Changes to a nanobody against a BrnT family toxin

The target was a BrnT family toxin from Betaproteobacteria, possibly a single domain of it: MAIKRIYKYSLTRTINASTIICMETQLIWDEAKRRENLAKHGLDFADAGEVLDSRFRMDTPVRRGGEDRIESVSYALGFLAVLTVVHTERDGAARVISFRPANREQREIYDAWLENECDEP

The starting nanobody, with residues numbered sequentially along the chain, was: QVQLQESGGGLVEAGGSLRLSCLGSGLFSSLDRTGWFRQAPGKEREFVASISRSGDSTNYADSVKGRFTISRDNAKNTVYLQMSSLKPEDTAVYYCAGLDDDYRIVWGQGTQVTVSS

A model of the two together, with the target as the first chain:
């Protein structure tokens, strides 16, 4: 069974007394893959922060072709959907590989995990 | 595939009430959660409320808690948003959204809500 983790982070950069910019996880991707994913799943890699910055994020390590990747699952879009993002770290940024709704099995696993791990949604 | 049609929008005075409806056609019962979002001119679309397939789990944006109620009638394939104590800041195009059988996000066309002061 893959190791499960709750993972969230954000960076806050204070520019001056009147402005604070909260820097979220930087995302990078292969543009051809972004277009393919958008056409197939209706989800834009640019919005993967909905999952990657979520306080309810469940991470499962995965391996593909000798590369270590993470599959992150979370409720997103105001709890409308459970979405999954496959990604890896590249130079301090998250390289997004796929972004799609979780299937029924993944949703059931995630919901069970969340009930055992989280105080609230 | 699945299509969503909003209705019930209109012009209403501040403090008033409206009920929006989102009618699903096709395989509406395949949607797990359904939700409402809104977009005011020049602003990003924002989450308003969502409801599980059974209706037992609901979530609301902080700005609408206590004023808006999401509900569903699965026999009619319809999700409702009851809006009360409306404010001018609630003025927006309201969209319903859900997932189709291919896990695509399906959006309705939107219905305008205008709250006059």
């Amino acid at each position: 069974m893959a190791i499960k983790r709750i993972y969230k982070y954000s960076l806050t950069r204070t520019i001056n007394a009147s402005t604070i910019i909260c820097m979220e996880t930087q995302l990078i991707w292969d543009e051809a893959k972004r277009r393919e994913n958008l056409a197939k799943h209706g989800l834009d890699f640019a919005d993967a922060g909905e999952v990657l910055d979520s306080r309810f994020r469940m991470d499962t390590p995965v391996r593909r072709g000798g590369e270590d990747r993470i599959e992150s699952v979370s409720y997103a879009l105001g709890f409308l959907a459970v979405l999954t993002v496959v990604h890896t770290e590249r130079d301090g940024a998250a390289r997004v590989i796929s972004f799609r709704p979780a299937n029924r099995e993944q949703r059931e696993i995630y919901d069970a995990w969340l009930e055992n791990e989280c105080d609230e949604p | 595939q699945v299509q969503l049609q909003e209705s019930g929008g209109g012009l209403v005075e501040a403090g008033g009430s409206l009920r929006l409806s989102c009618l699903g056609s096709g395989l509406f019962s395949s949607l797990d959660r359904t939700g409402w979002f809104r977009q005011a001119p020049g602003k990003e679309r924002e989450f308003v409320a969502s409801i599980s397939r059974s209706g037992d789990s609901t979530n609301y944006a902080d700005s609408v808690k206590g004023r808006f109620t999401i509900s569903r009638d699965n026999a009619k394939n319809t999700v409702y948003l009851q809006m009360s104590s409306l404010k001018p800041e609630d003025t927006a195009v309201y969209y319903c959204a859900g997932l189709d059988d291919d896990y695509r996000i399906v959006w309705g066309q939107g219905t305008q809500v205008t709250v006059s002061s």

All structures and effects described here came from comparing computed predictions, and none was measured.

The first variant carried R104A in CDR3 of the binder. The starting design could not be placed reliably on the target, so the arginine had no known partner. No effect on affinity was expected from the change. The variant's placement was equally uncertain, and the starting design remained the current lead.

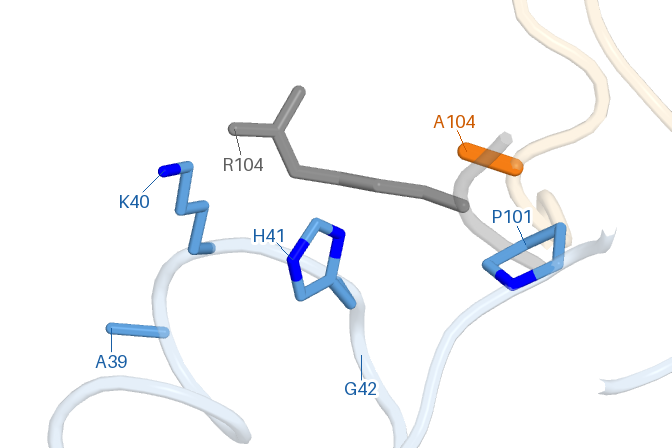
R104A near the target's K40, H41 and P101, with the old side chain in gray, the new one in orange and target residues in blue. Dashes in these pictures mark polar contacts in a single prediction; the text counts only contacts that most of the models share.

R33Y exchanged a CDR1 arginine, also without established contacts, for an aromatic residue. Put simply, it was predicted to make the binder stick less tightly. No dependable complex emerged to explain why.

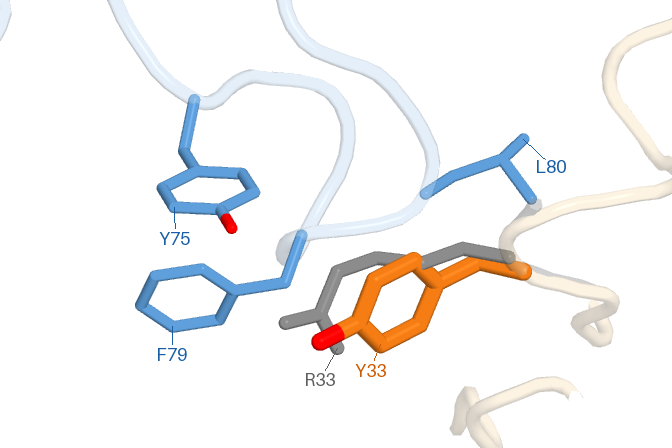
R33Y with the target's Y75, F79 and L80.

N59D in CDR2 and Y103A in CDR3 together added a negative charge and removed a ring, at positions with unknown partners. When they were introduced into the current lead, predicted binding declined. The binder still had no settled position, and the two effects could not be separated.

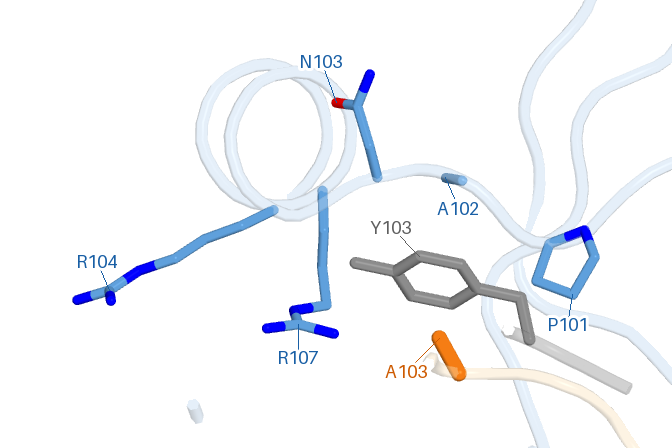
Y103A with the target's P101, R104 and R107.

G35Q gave a long polar side chain to a CDR1 glycine that had no assigned contact. Modelled binding suffered. The new residue may have lacked room, but the structure was too uncertain to tell.

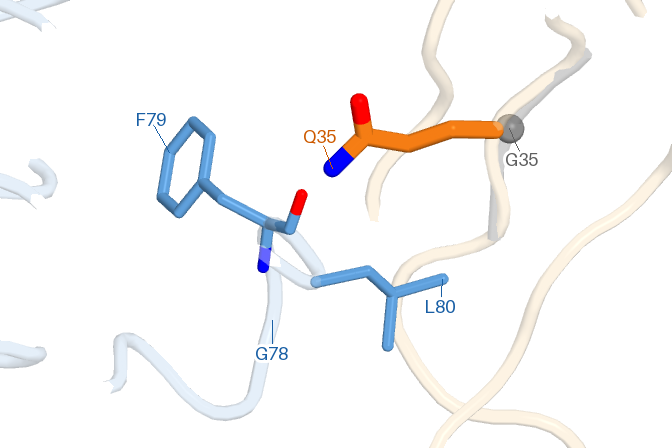
G35Q with the target's G78, F79 and L80, the old binder laid onto the new pose.

L99Q replaced a CDR3 leucine, whose partners were likewise unknown, with a polar residue of similar size. The predicted effect on affinity was detrimental. A loss of hydrophobic surface was a possible cause, though no trustworthy contacts supported it.

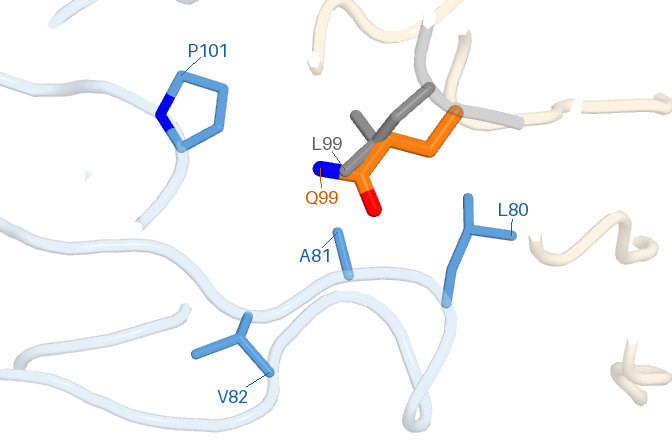
L99Q with the target's L80, A81, V82 and P101.

Y103W and I105L enlarged one CDR3 side chain and moved the branch point of another, neither with a defined role. The pair was expected to loosen the binder's hold. The complex stayed unresolved, and neither change could be singled out.

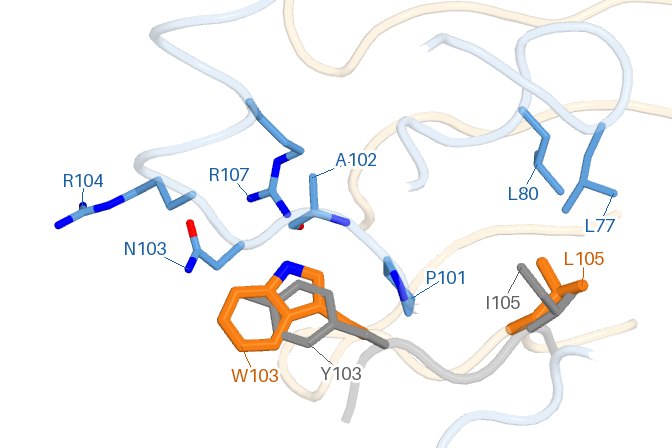
Y103W and I105L with the target's L77, L80, P101 and R104.

N59G removed the side chain of the CDR2 asparagine, still without a known partner. With this change, computed binding declined. No reliable contacts accounted for it, and the starting design was kept.

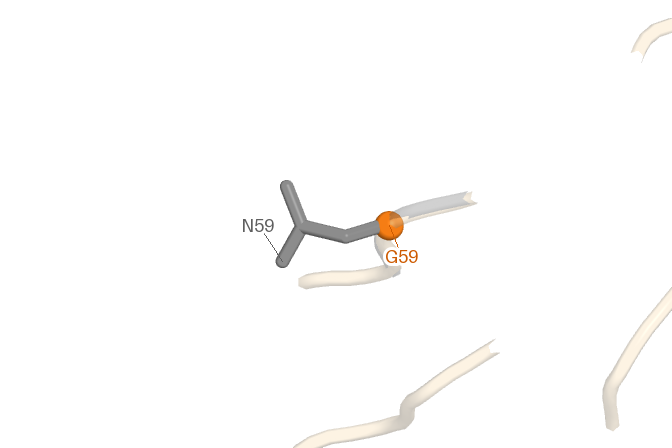
N59G, with the old binder laid onto the new pose and no target residue near enough to draw.

T34A shortened a CDR1 threonine for which no contact could be assigned. Predicted binding improved, and the variant became the current lead. The binder now took up a credible position, with A34 just grazing L80 on a strand of the target. So light a contact hardly explained the gain, and the smaller residue may instead have let the surrounding binder surface settle against the leucine.

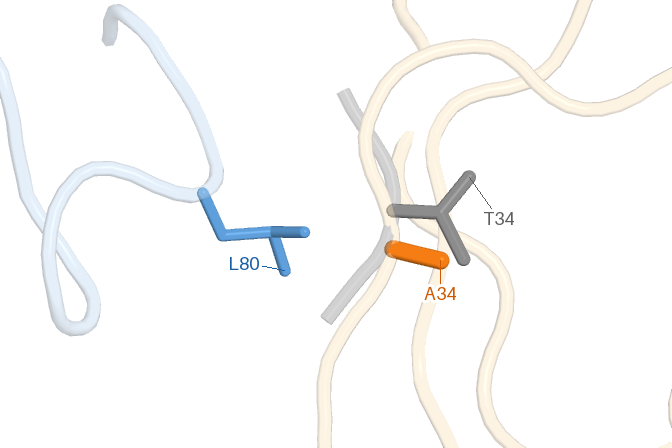
T34A with the target's L80.

A34V added two methyl groups to the alanine that grazed the target's L80. The expected effect on affinity was detrimental, and the binder's position became uncertain again. Valine and threonine both branch at the beta carbon, so their shared behavior suggested that position 34 had little room for such a shape, whether polar or not.

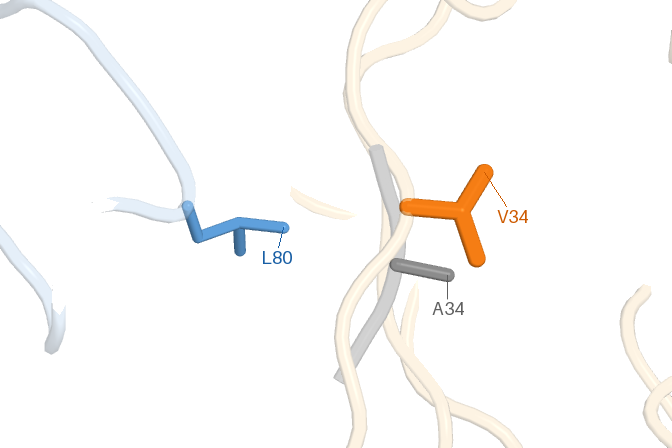
A34V with the target's L80.

R104A was then made in the T34A lead, where the binder's arginine brushed the target's P101. The variant was predicted to stick about as well as before and was not adopted. A104 made no lasting contact, while the backbone of the binder's D101 gained a hydrogen bond to the target's own R104. The binder's arginine apparently contributed little in this arrangement.

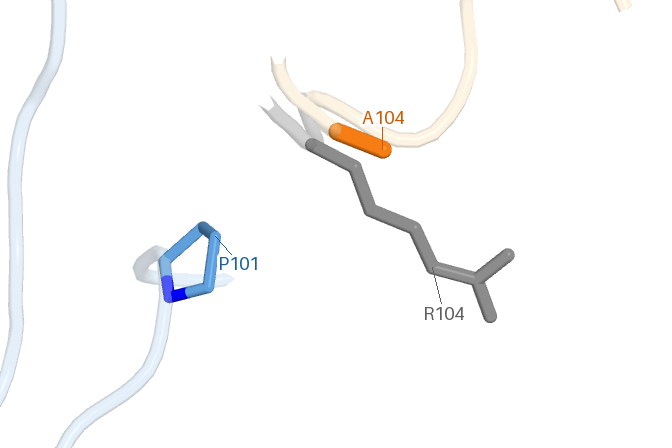
The binder's R104A with the target's P101.

D32V and A97S altered a CDR1 aspartate at the edge of the target's R107 and a CDR3 alanine in light contact with its L80. When both entered the current lead, modelled binding declined sharply, and the binder could no longer be placed with confidence. The loss of a negative charge near an arginine, or a new hydroxyl near a leucine, could have been responsible.

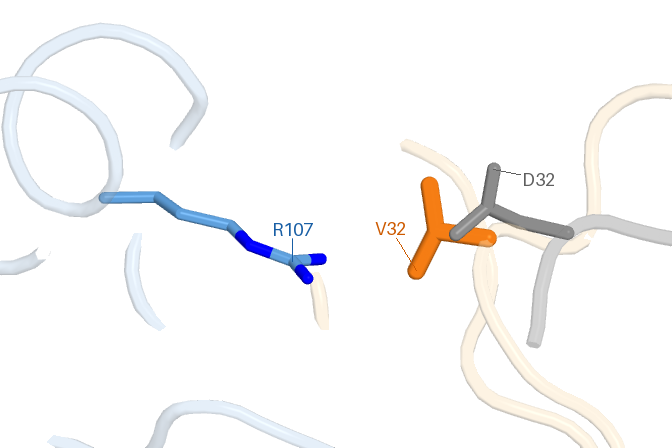
D32V with the target's R107, the variant laid onto the earlier design's pose.

R33F replaced a binder arginine that hydrogen-bonded to the backbone of the target's F79 and rested against L80, while lying close to the like charge of the target's R107. Predicted binding suffered greatly, and no dependable complex remained. Phenylalanine removed the charge but could not supply the hydrogen bond. Together with the tyrosine result, this suggested that a rigid ring fitted poorly here.

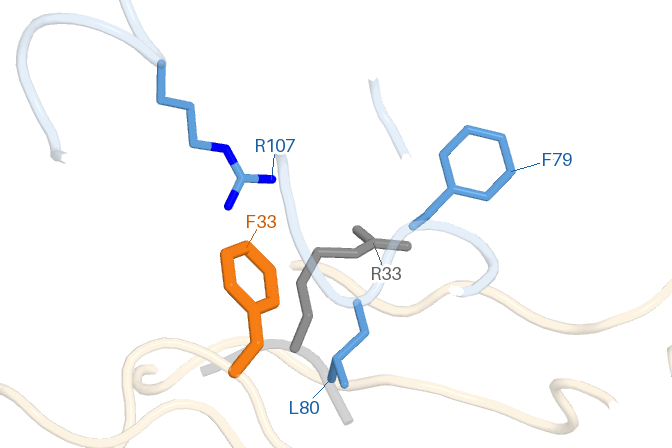
R33F with the target's F79, L80 and R107.

Y103P replaced the CDR3 tyrosine that lay against the target's R104 and R107. The computed effect on affinity was strongly beneficial, and the variant became the current lead. P103 sat against the target's P101, as the binder's L99 now also did, and the binder's R104 reached K40 and H41 in a target helix. Proline restricts the backbone and may have held CDR3 in a shape that suited both patches. Alanine and tryptophan had brought no such gain, although each had been tested with a second change and without T34A.

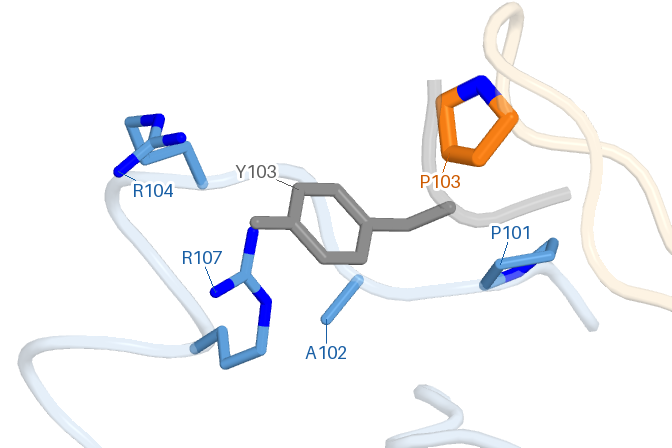
Y103P with the target's P101, A102, R104 and R107.

G98T and R104A changed two CDR3 residues, a glycine that skimmed the target's L80 and the arginine now resting on its K40 and H41. Put simply, the pair was predicted to make the binder stick far less tightly. The binder adopted a different pose, in which neither new residue kept a stable contact. Threonine may have crowded the leucine or distorted the loop, but this variant could not separate that from the loss of the arginine.

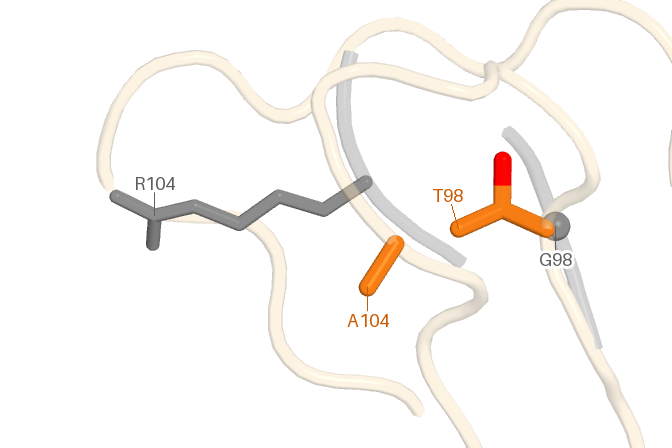
R104A and G98T, with the old binder laid onto the new pose and no target residue near enough to draw.

R33A and R104A trimmed two binder arginines. R33 lay against the target's F79 and L80 and hydrogen-bonded to the F79 backbone, while R104 touched K40 and H41. When both changes were introduced, predicted binding improved, and the variant became the current lead. A33 kept contact with L80 and A104 with H41. The binder's S50 also came against L80, while its I105 moved off it. The R33 hydrogen bond thus appeared dispensable, and short neutral side chains may have allowed a closer fit to a surface with positive charges of its own. Neither change could take sole credit, but the tolerance of A104 here pointed to G98T as the likelier cause of the preceding loss.

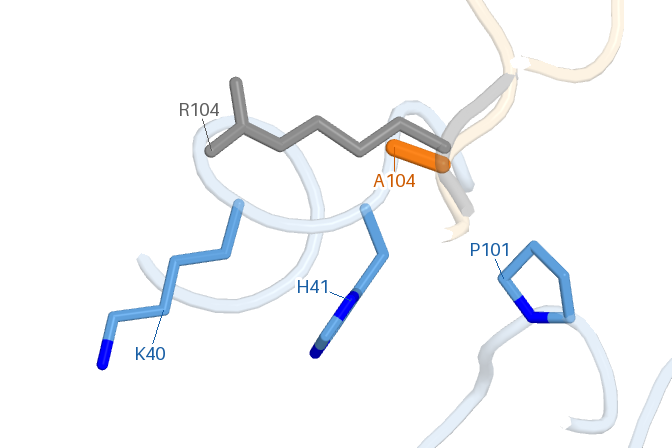
R104A with the target's K40, H41 and P101.

A104P placed a second proline directly after the binder's P103, replacing the alanine that lay against the target's H41. Modelled binding suffered severely, and the binder's position became unreliable. Consecutive prolines may have constrained the loop too much for it to meet the target helix.

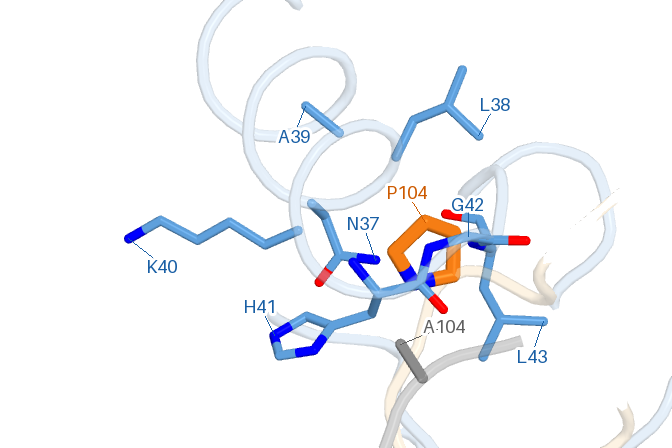
A104P with the target's K40, H41, G42 and L43, the variant laid onto the earlier design's pose.

G35N put an amide side chain on the CDR1 glycine that lightly touched the target's L80. The predicted effect on affinity was strongly detrimental. N35 hydrogen-bonded to the backbone of the target's L77 and pressed against L80, but the binder's F37 and S50 lost contact with L80, and its N59 with F79. The new side chain seemed to act as a wedge, costing more than its hydrogen bond returned. Glutamine had also been unfavorable here, consistent with a site that needed to stay open.

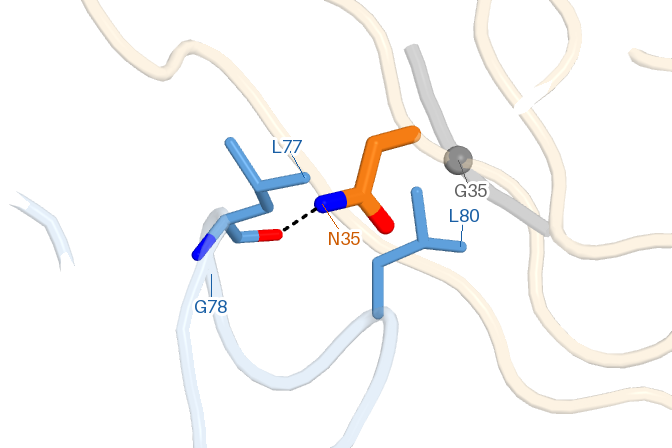
G35N with the target's L77, G78 and L80.

The best design overall carried R33A, T34A, Y103P and R104A. It had a confidently modelled interface and was predicted to bind far better than the starting nanobody: QVQLQESGGGLVEAGGSLRLSCLGSGLFSSLDAAGWFRQAPGKEREFVASISRSGDSTNYADSVKGRFTISRDNAKNTVYLQMSSLKPEDTAVYYCAGLDDDPAIVWGQGTQVTVSS

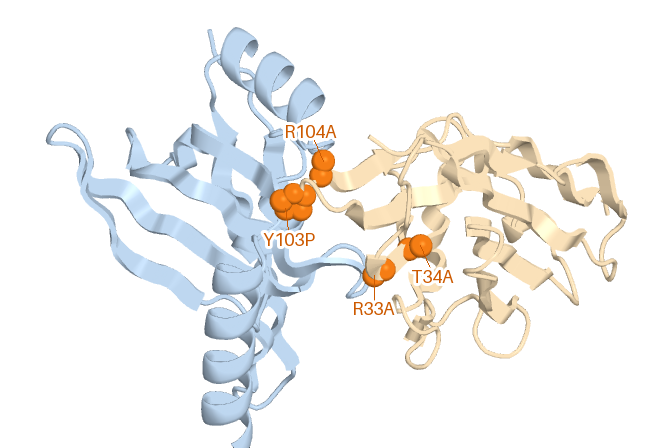
The final complex, with the target in pale blue, the binder in pale orange and the side chains that differ from the start as orange spheres.

The predictions favored a binder that enclosed the target's L77 to L80 segment. The binder's A33, F37 and S50 met L80, framework residues F37 and F47 covered L77, S50 hydrogen-bonded to the G78 backbone, and N59 lay against F79. In CDR3, the nonpolar L99, P103 and I105 gathered around the target's P101, with I105 also reaching L43 and L77. The target's H41 touched A104 and shared a backbone hydrogen bond with I105. From the framework, W107 bonded to the target's G42 backbone and R45 formed a salt bridge with its D47, although changes at these framework positions were not tested.

On the binder, the predictions favored small residues near the target's L80, namely alanine at 33 and 34 and glycine at 35 and probably 98, along with proline at 103 followed by alanine. They disfavored aromatic rings at 33, beta branching at 34, amide side chains at 35, a second proline at 104 and the D32V and A97S pair. Close nonpolar fit appeared to matter more than an added hydrogen bond that displaced neighboring contacts.